# Substitutions in a nanobody against a Flavobacterium lipocalin-like protein

The target is a lipocalin-like domain-containing protein from Flavobacterium: MKKLLYLFTFLMIILSSCSSDDSDGIAINSGNLLGKWYLKGGTTNNGSFENHTHDCTTNKDFQEFFNNGEITFNGYNTECSLDEIETSLWFLNGNTLTVTNTNFDPMIYEYEYVIESLTSNELILRETVSEPEGTFVYRSTYTRN

The starting binder is a nanobody (VHH): EVQVVESGGGLVQPGGSLRLSCAASGFSSSRYIDRMGWYRQAPGNQHERVAIISSDGSADYPDSVKGRFTISRDNAKNTGYLQMNSLKSEDTAVYYCATLFPTWSPIRRIYWGQGTQVTVSS

Folding the sequences together gives this model.
């Protein structure tokens, strides 16, 4: 909370900023992330969009955000059976999503994403990775259906 | 489909050296493998982490192999290597490569190779 001395001016600026940023988007908060997000694909360094390949023709691969702080990946095989479930942890701070990977025992790794876009039907996560070969920017797109 | 294949195992005398390779394939993006690791399992024992290397080249080892084993990687080839020097009979095990792969999901996926046998015997 800001000092009481600046309450009026700070409150007006904060409210205006929040309202003006939401023309097609919805508020970036944990509640609006919950549930299933289906993989669509993404881009590398503003390159061509690369579609995620779903092995099942009738069921799409998805991740699911749970209110207990778990996130799961759910993949279907060519027989359309759910045969791959990976579990991680997620935490949202502002527009920064942190995913904690616990699958590489005994090592624990954290990955940071910026929520670049959140609408009722679309989520775009941006990841910036610094490698010896250069900086790579990945944008992943997900849908509600 | 992503595949992980180990090679370079064999029979070696105590004090000898071996170099294991781990080749990953079956993906089309320009993304690099996030982590590569070597694990080993001797009969009757649980899996033991032997080395892990991240995409930036930083590596981690348990005390049991530190100073004797060196992990490295070639990001352009998506290939990792384990140089094993001063081998001891207690290093006898099946060695498994594991990769932590980035996908379009925010959850990294792990892929394991089939394993390669290393036998240190006089």

The site combines target strands, which carry F73, Y109, Y111, Y113, Y138, Y142 and the acidic E84, E86 and E127, with loops that supply E50, H52 and F104. The nanobody meets it mainly through CDR3, its third binding loop, with support from CDR1, CDR2 and the framework. Numbering runs sequentially along each chain and follows no antibody scheme.

All structures and binding outcomes here are computed predictions rather than measurements. Each design is made from, and compared with, the best so far, called the reference, which is initially the starting nanobody.

1. What happens when R31Q/D56N/T99N/S105A alters all three binding loops? The predicted effect is strongly negative, and the nanobody can no longer be placed reliably. In the reference, binder R31 forms a salt bridge with target E127 and binder S105 rests against target F73, while binder D56 and T99 make little or no contact. Losing the bridge may matter, but no single substitution can be blamed.

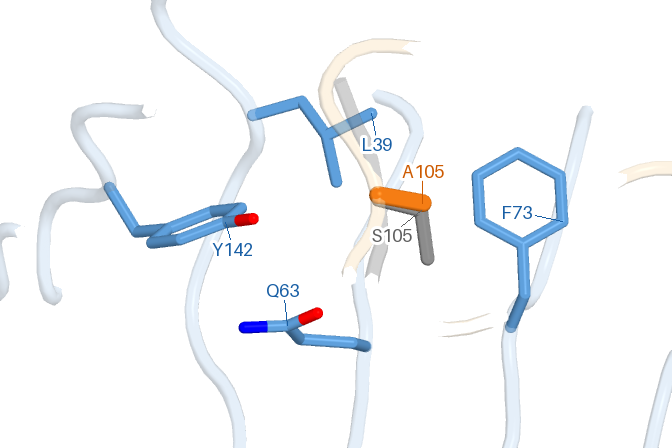
S105A is shown with the old side chain in gray, the new one in orange, and target L39, Q63, F73 and Y142 in blue. Dashes in these pictures mark polar contacts in a single prediction; the text follows the consensus of the predictions, so the two can differ.

2. How does R31T, in CDR1, fare alone? It underperforms in silico. Arginine reaches the carboxylate of target E127 and lies against target Y138, whereas the short, uncharged threonine holds no lasting contact. Binder Y32 trades target E133 for Y138, which apparently does not make up for the missing arginine.

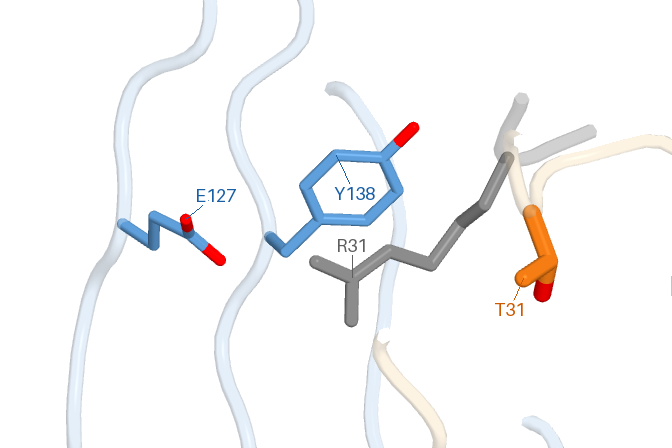
R31T is shown beside target E127 and Y138.

3. What does P106A do in CDR3? It is predicted to be neutral, so the reference stays. Proline nestles among target Q63, Y113, L125 and Y142, with a backbone hydrogen bond to Y113. Alanine gives up much of that packing but adds backbone hydrogen bonds to target Q63 and Y142, and binder S105 also bonds to Q63. The gains and losses plausibly cancel.

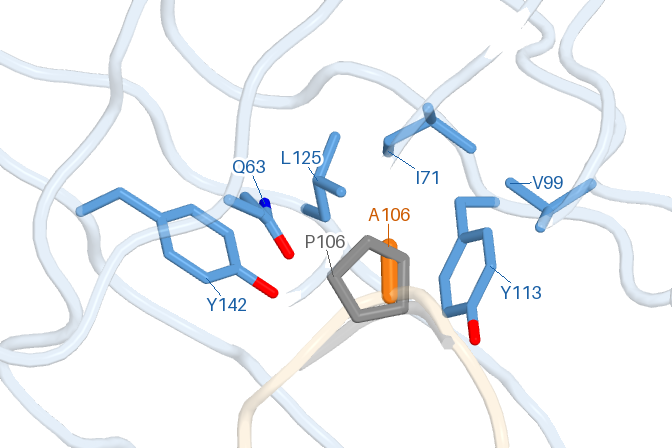
P106A appears among target Q63, Y113, L125 and Y142.

4. And R108W, a little further along the loop? The predicted effect is again neutral, and the substitution is not kept. Tryptophan loses the arginine's salt bridge to target E127 and its contacts with N101. It still lies against target Y111 and hydrogen bonds to Y113, and it adds Y109, so aromatic packing may compensate for the lost charge.

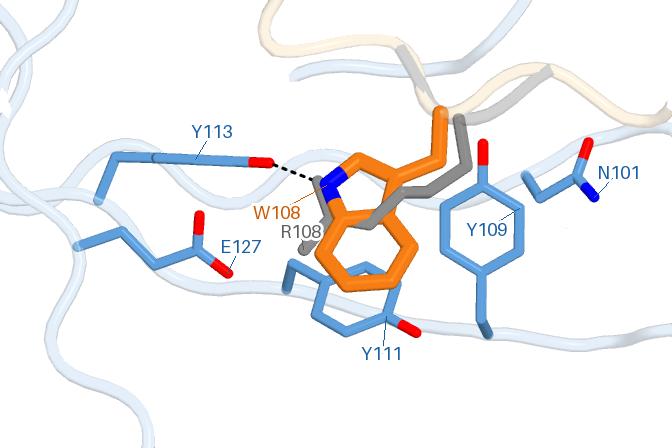
R108W is drawn with target N101, Y109, Y111, Y113 and E127.

5. What if S105F puts an aromatic ring into CDR3? This is expected to hurt. Serine touches target F73, while phenylalanine also reaches target L39 and H52 and makes a backbone hydrogen bond to Y142. But the nanobody now sits in a different pose, which suggests that the ring does not fit the original arrangement.

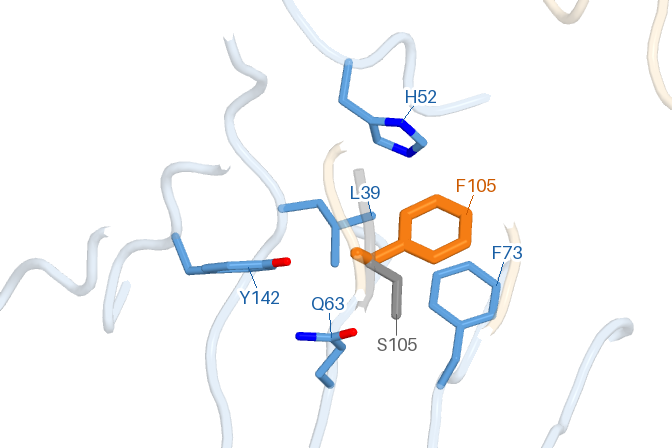
S105F is shown with target L39, H52, F73 and Y142.

6. How does S105R, long and charged, do at the same position? It is predicted to be deleterious. The arginine keeps contact with target F73 and gains a salt bridge to E84, but the nanobody shifts. Binder R31 loses target E127 and Y138, and binder Y32 loses target E133. The local gain seems to be paid for in CDR1.

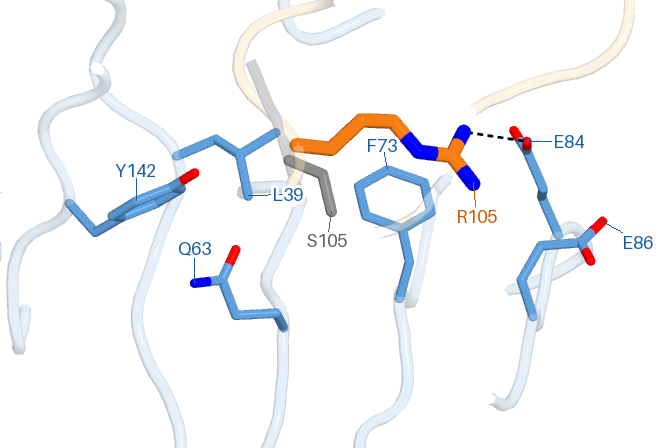
S105R appears near target F73, E84 and E86.

7. What comes of S28Y/D34R/P106L/R109L, spread over CDR1 and CDR3? The design underperforms in silico. Binder Y28 gives up a hydrogen bond to target E50 and meets target D55, Y76 and N77, while binder R34 leaves target Y111 to pair with E50. Binder L106 extends to target F65 and I71, and binder L109 exchanges a salt bridge with target E84 for contact with E86. The pose moves, and binder W104 loses its backbone bond to target S140. The individual effects cannot be separated.

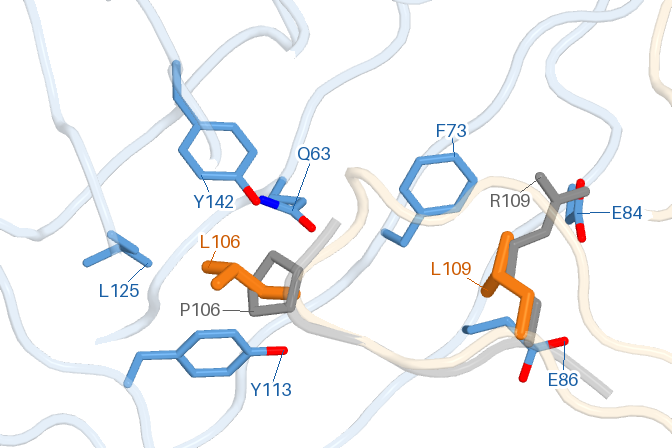
P106L/R109L is drawn with target Q63, F73, E84, E86, Y113 and Y142.

8. What does R109L do by itself? It outperforms the starting nanobody in silico and becomes the reference. Leucine forgoes the salt bridge to target E84, stays against F73 and touches E86. A compact hydrophobic side chain may suit the phenylalanine ring better than arginine, whose charge is costly to shield from water. A losing combination can therefore conceal a useful substitution.

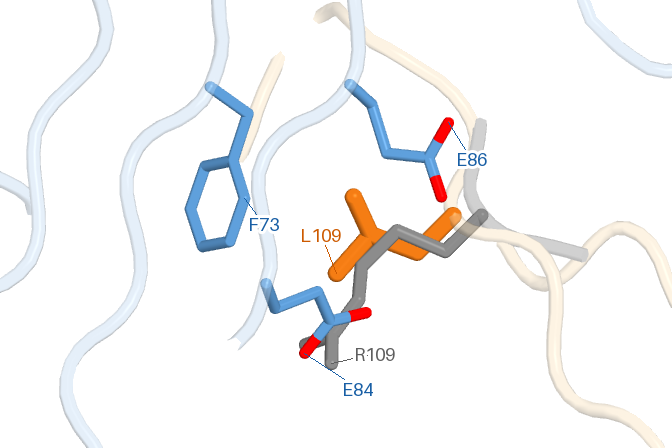
R109L is shown beside target F73, E84 and E86.

9. How about Y32M/W104L/S105Y/I107R, mostly in CDR3? It is predicted to be severely deleterious, and no dependable pose emerges. In the reference, binder W104 lies across target G41, G42 and T43, where the glycines leave room for a broad ring, and its backbone bonds to target S140 and Y142. Binder I107 sits against target I71 and F73, binder S105 against target L39 and F73, and binder Y32 against target E131, E133 and F136. Shrinking the tryptophan, crowding position 105 or charging a hydrophobic contact could each contribute.

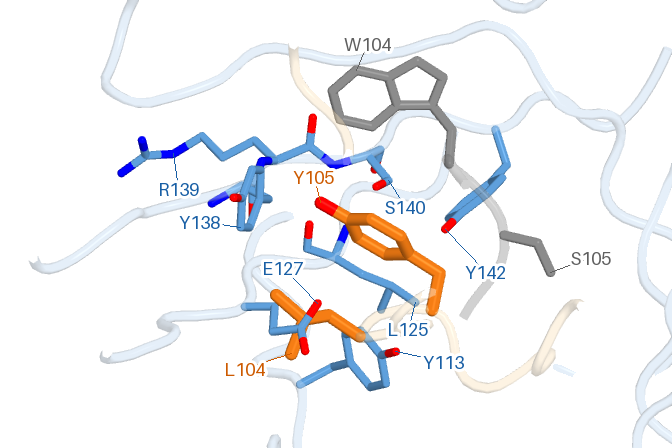
W104L/S105Y, laid onto the earlier design's pose, is shown with target Y138, R139, S140 and Y142.

10. What if S105G removes that side chain altogether? The design performs about the same in silico and is not kept. Glycine loses the serine's contact with target L39 and F73 but makes a backbone hydrogen bond to Y142. Taken with the phenylalanine and arginine results, this suggests that the position tolerates losing bulk better than gaining it.

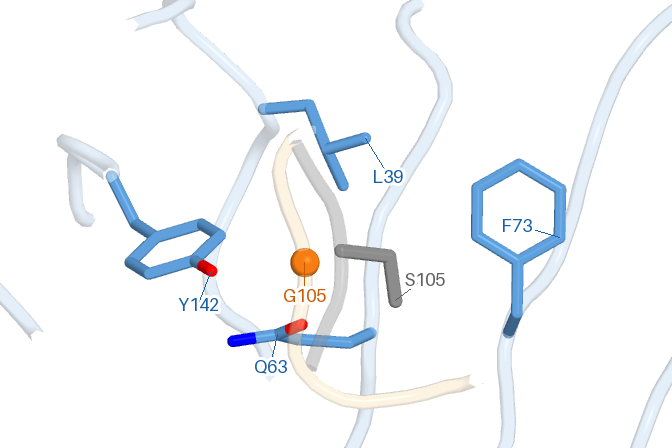
S105G appears with target L39, Q63, F73 and Y142.

11. How does a hydrophobic residue do in CDR1, with R31I? The predicted effect is negative. Like threonine, isoleucine keeps neither the salt bridge to target E127 nor the contact with Y138. Binder Y32 and S55 also let go of target E131. Arginine's reach and charge seem to be what both replacements lack.

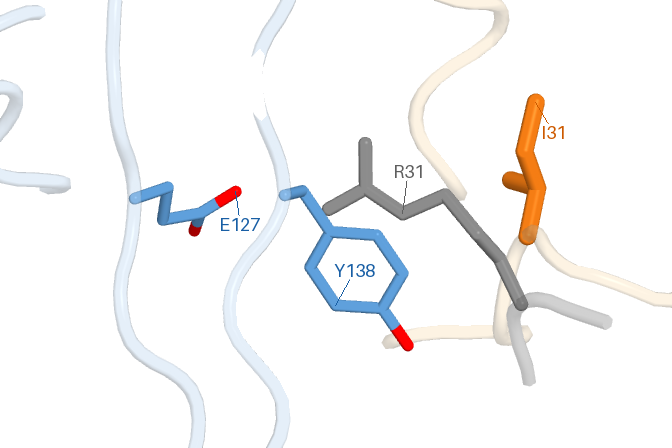
R31I is drawn beside target E127 and Y138.

12. What follows from P102R in CDR3? It is predicted to be beneficial and joins R109L in the reference. The proline has no persistent partner, whereas arginine forms a salt bridge with target E127 and leans on Y138. Binder R31 loses those same contacts, so this is partly a handover. Framework Y39 also gains a hydrogen bond to the backbone of target F104, and binder S105 one to target Q63, which may add to the benefit.

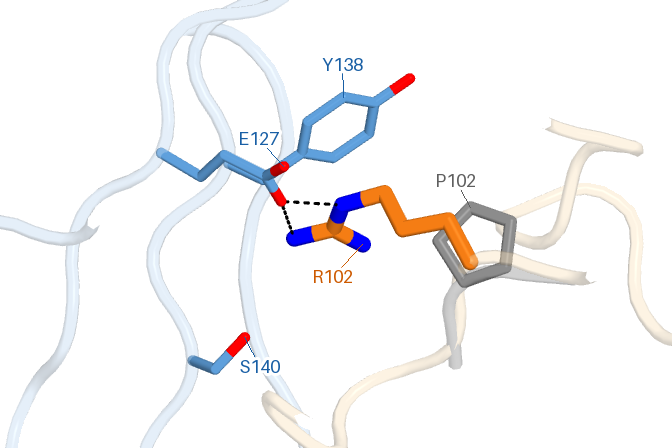
P102R is shown with target E127, Y138 and S140.

13. Where does R35I/P106A/I107V/R108P, with smaller side chains in CDR1 and CDR3, lead? It outperforms the reference in silico, and all four substitutions are carried forward. Binder I35 keeps contact with target F104 and Y109, while binder A106 adds backbone bonds to target Q63 and Y142. Binder V107 stays on target I71, T72 and F73. Binder P108 still touches target N101 and Y111 but drops the arginine's polar contacts, including the bridge to E127, which binder R31 regains. Shedding surplus charge or stiffening the loop may help, though no substitution can be credited alone.

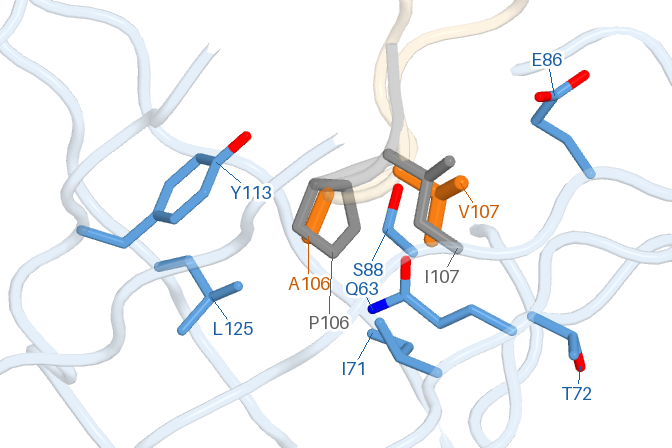
P106A/I107V appears among target Q63, I71, T72, E86 and Y113.

14. What about R31F/R102P/A106P/I110D, which restores two original prolines? It is expected to hurt. Binder positions 31 and 102 both lose their salt bridges to target E127, and binder P106 recovers packing at the expense of backbone hydrogen bonds. Binder D110 bonds to target N103 but brings a negative charge close to target E86. Lost attraction and new repulsion are both plausible causes.

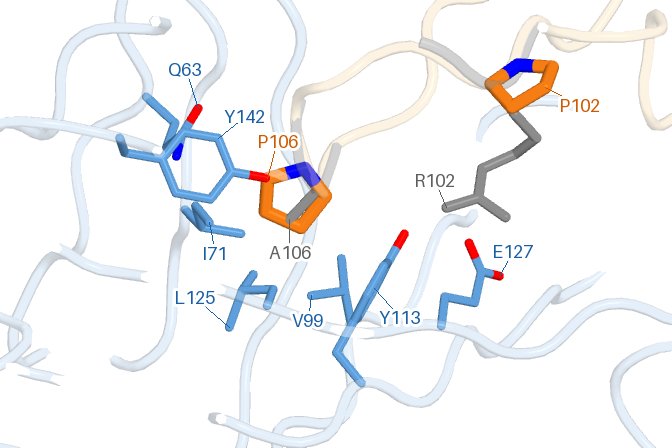
R102P/A106P is drawn with target Q63, Y113, L125, E127 and Y142.

15. And I110T, toward the end of CDR3? The predicted effect is positive, and this design becomes the reference. Isoleucine simply rests against target E86, N103 and F104. Threonine stays in touch with E86 and F104, and hydrogen bonds to E86 through both side chain and backbone. Its uncharged hydroxyl probably suits that carboxylate better than a hydrocarbon or another acid does.

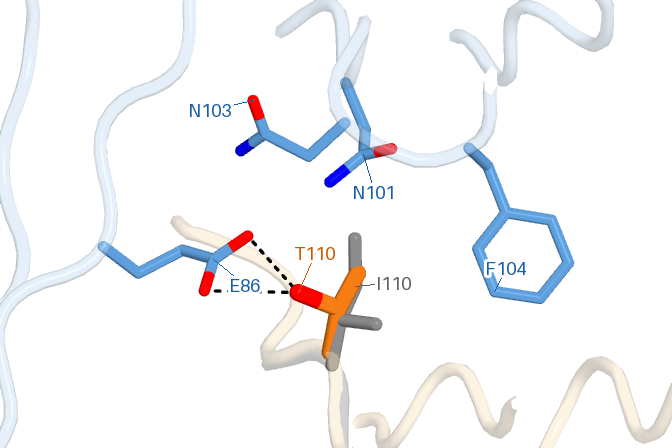
I110T is shown beside target E86, N103 and F104.

16. What changes with R102H? The design underperforms in silico. Histidine preserves the contact with target Y111 and the hydrogen bond to Y113, but the salt bridge to E127 disappears. Since histidine is shorter and mostly uncharged, and the other contacts hold, the comparison points to the charge pair as the source of arginine's advantage.

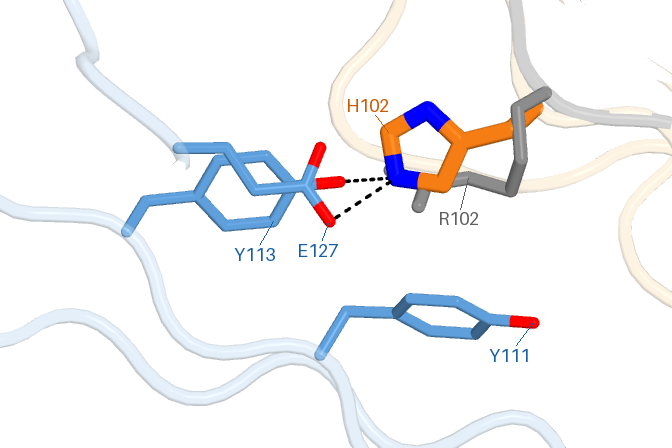
R102H appears with target Y111, Y113 and E127.

17. How does R31V/D60Y/R102K/P108F, spanning all three loops, compare? It is predicted to be deleterious. Binder V31 keeps target Y138 but loses E127, and binder K102, although positive, only touches target Y113 and forms no bridge. Binder F108 retains target Y111 without N101, and binder Y60 finds no stable partner. New framework bonds to target D105 do not rescue the design. The loss at E127 is a likely cause, but it is not isolated here.

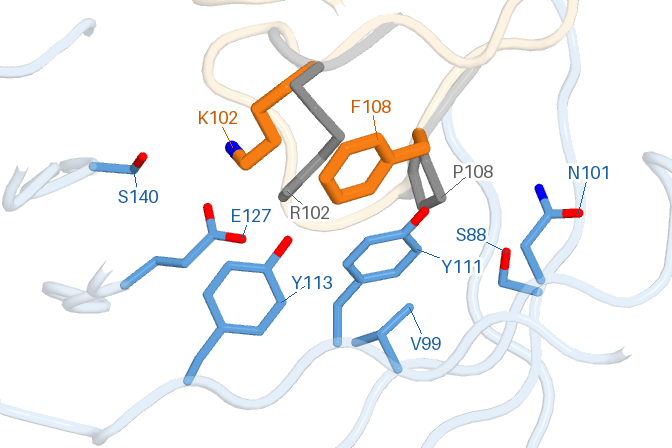
R102K/P108F is drawn with target N101, Y111, Y113 and E127.

The best overall is design 15, R35I/P102R/P106A/I107V/R108P/R109L/I110T, which far outperforms the starting nanobody in silico and has a confidently predicted interface: EVQVVESGGGLVQPGGSLRLSCAASGFSSSRYIDIMGWYRQAPGNQHERVAIISSDGSADYPDSVKGRFTISRDNAKNTGYLQMNSLKSEDTAVYYCATLFRTWSAVPLTYWGQGTQVTVSS

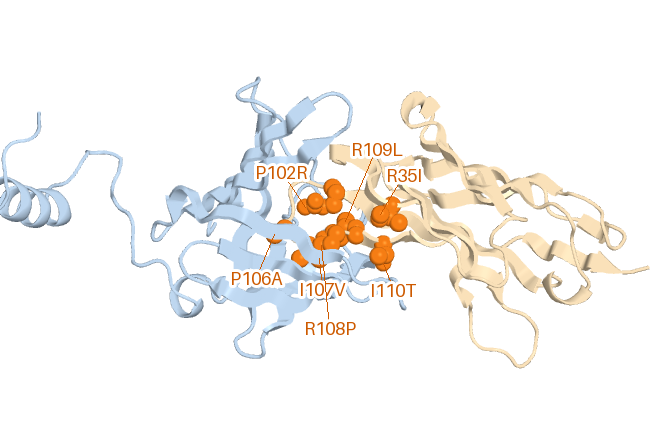
The whole final complex is shown with the target in pale blue, the binder in pale orange, and side chains that differ from the start as orange spheres.

So what does this target want from a binder? The predictions favor arginines at binder positions 31 and 102, both reaching target E127. They favor leucine at 109 against target F73, and a small hydrogen bond donor, threonine, at 110 beside target E86. Binder W104 spreads its ring over the target's glycines and appears central, although it is never changed alone. Next to it, the predictions favor a small residue at 105 and accept proline or alanine at 106. Compact nonpolar residues at binder 35, 107 and 108 are supported only as a group, together with A106.

The predictions argue against bulky side chains at binder 105 and against substitutions that leave 31 or 102 unable to pair with target E127. On the weaker evidence of combined substitutions, they also discourage a charge at binder 107 and an acid at 110. Positive charge is expected to help only where it reaches an acidic partner without pushing the nanobody out of place.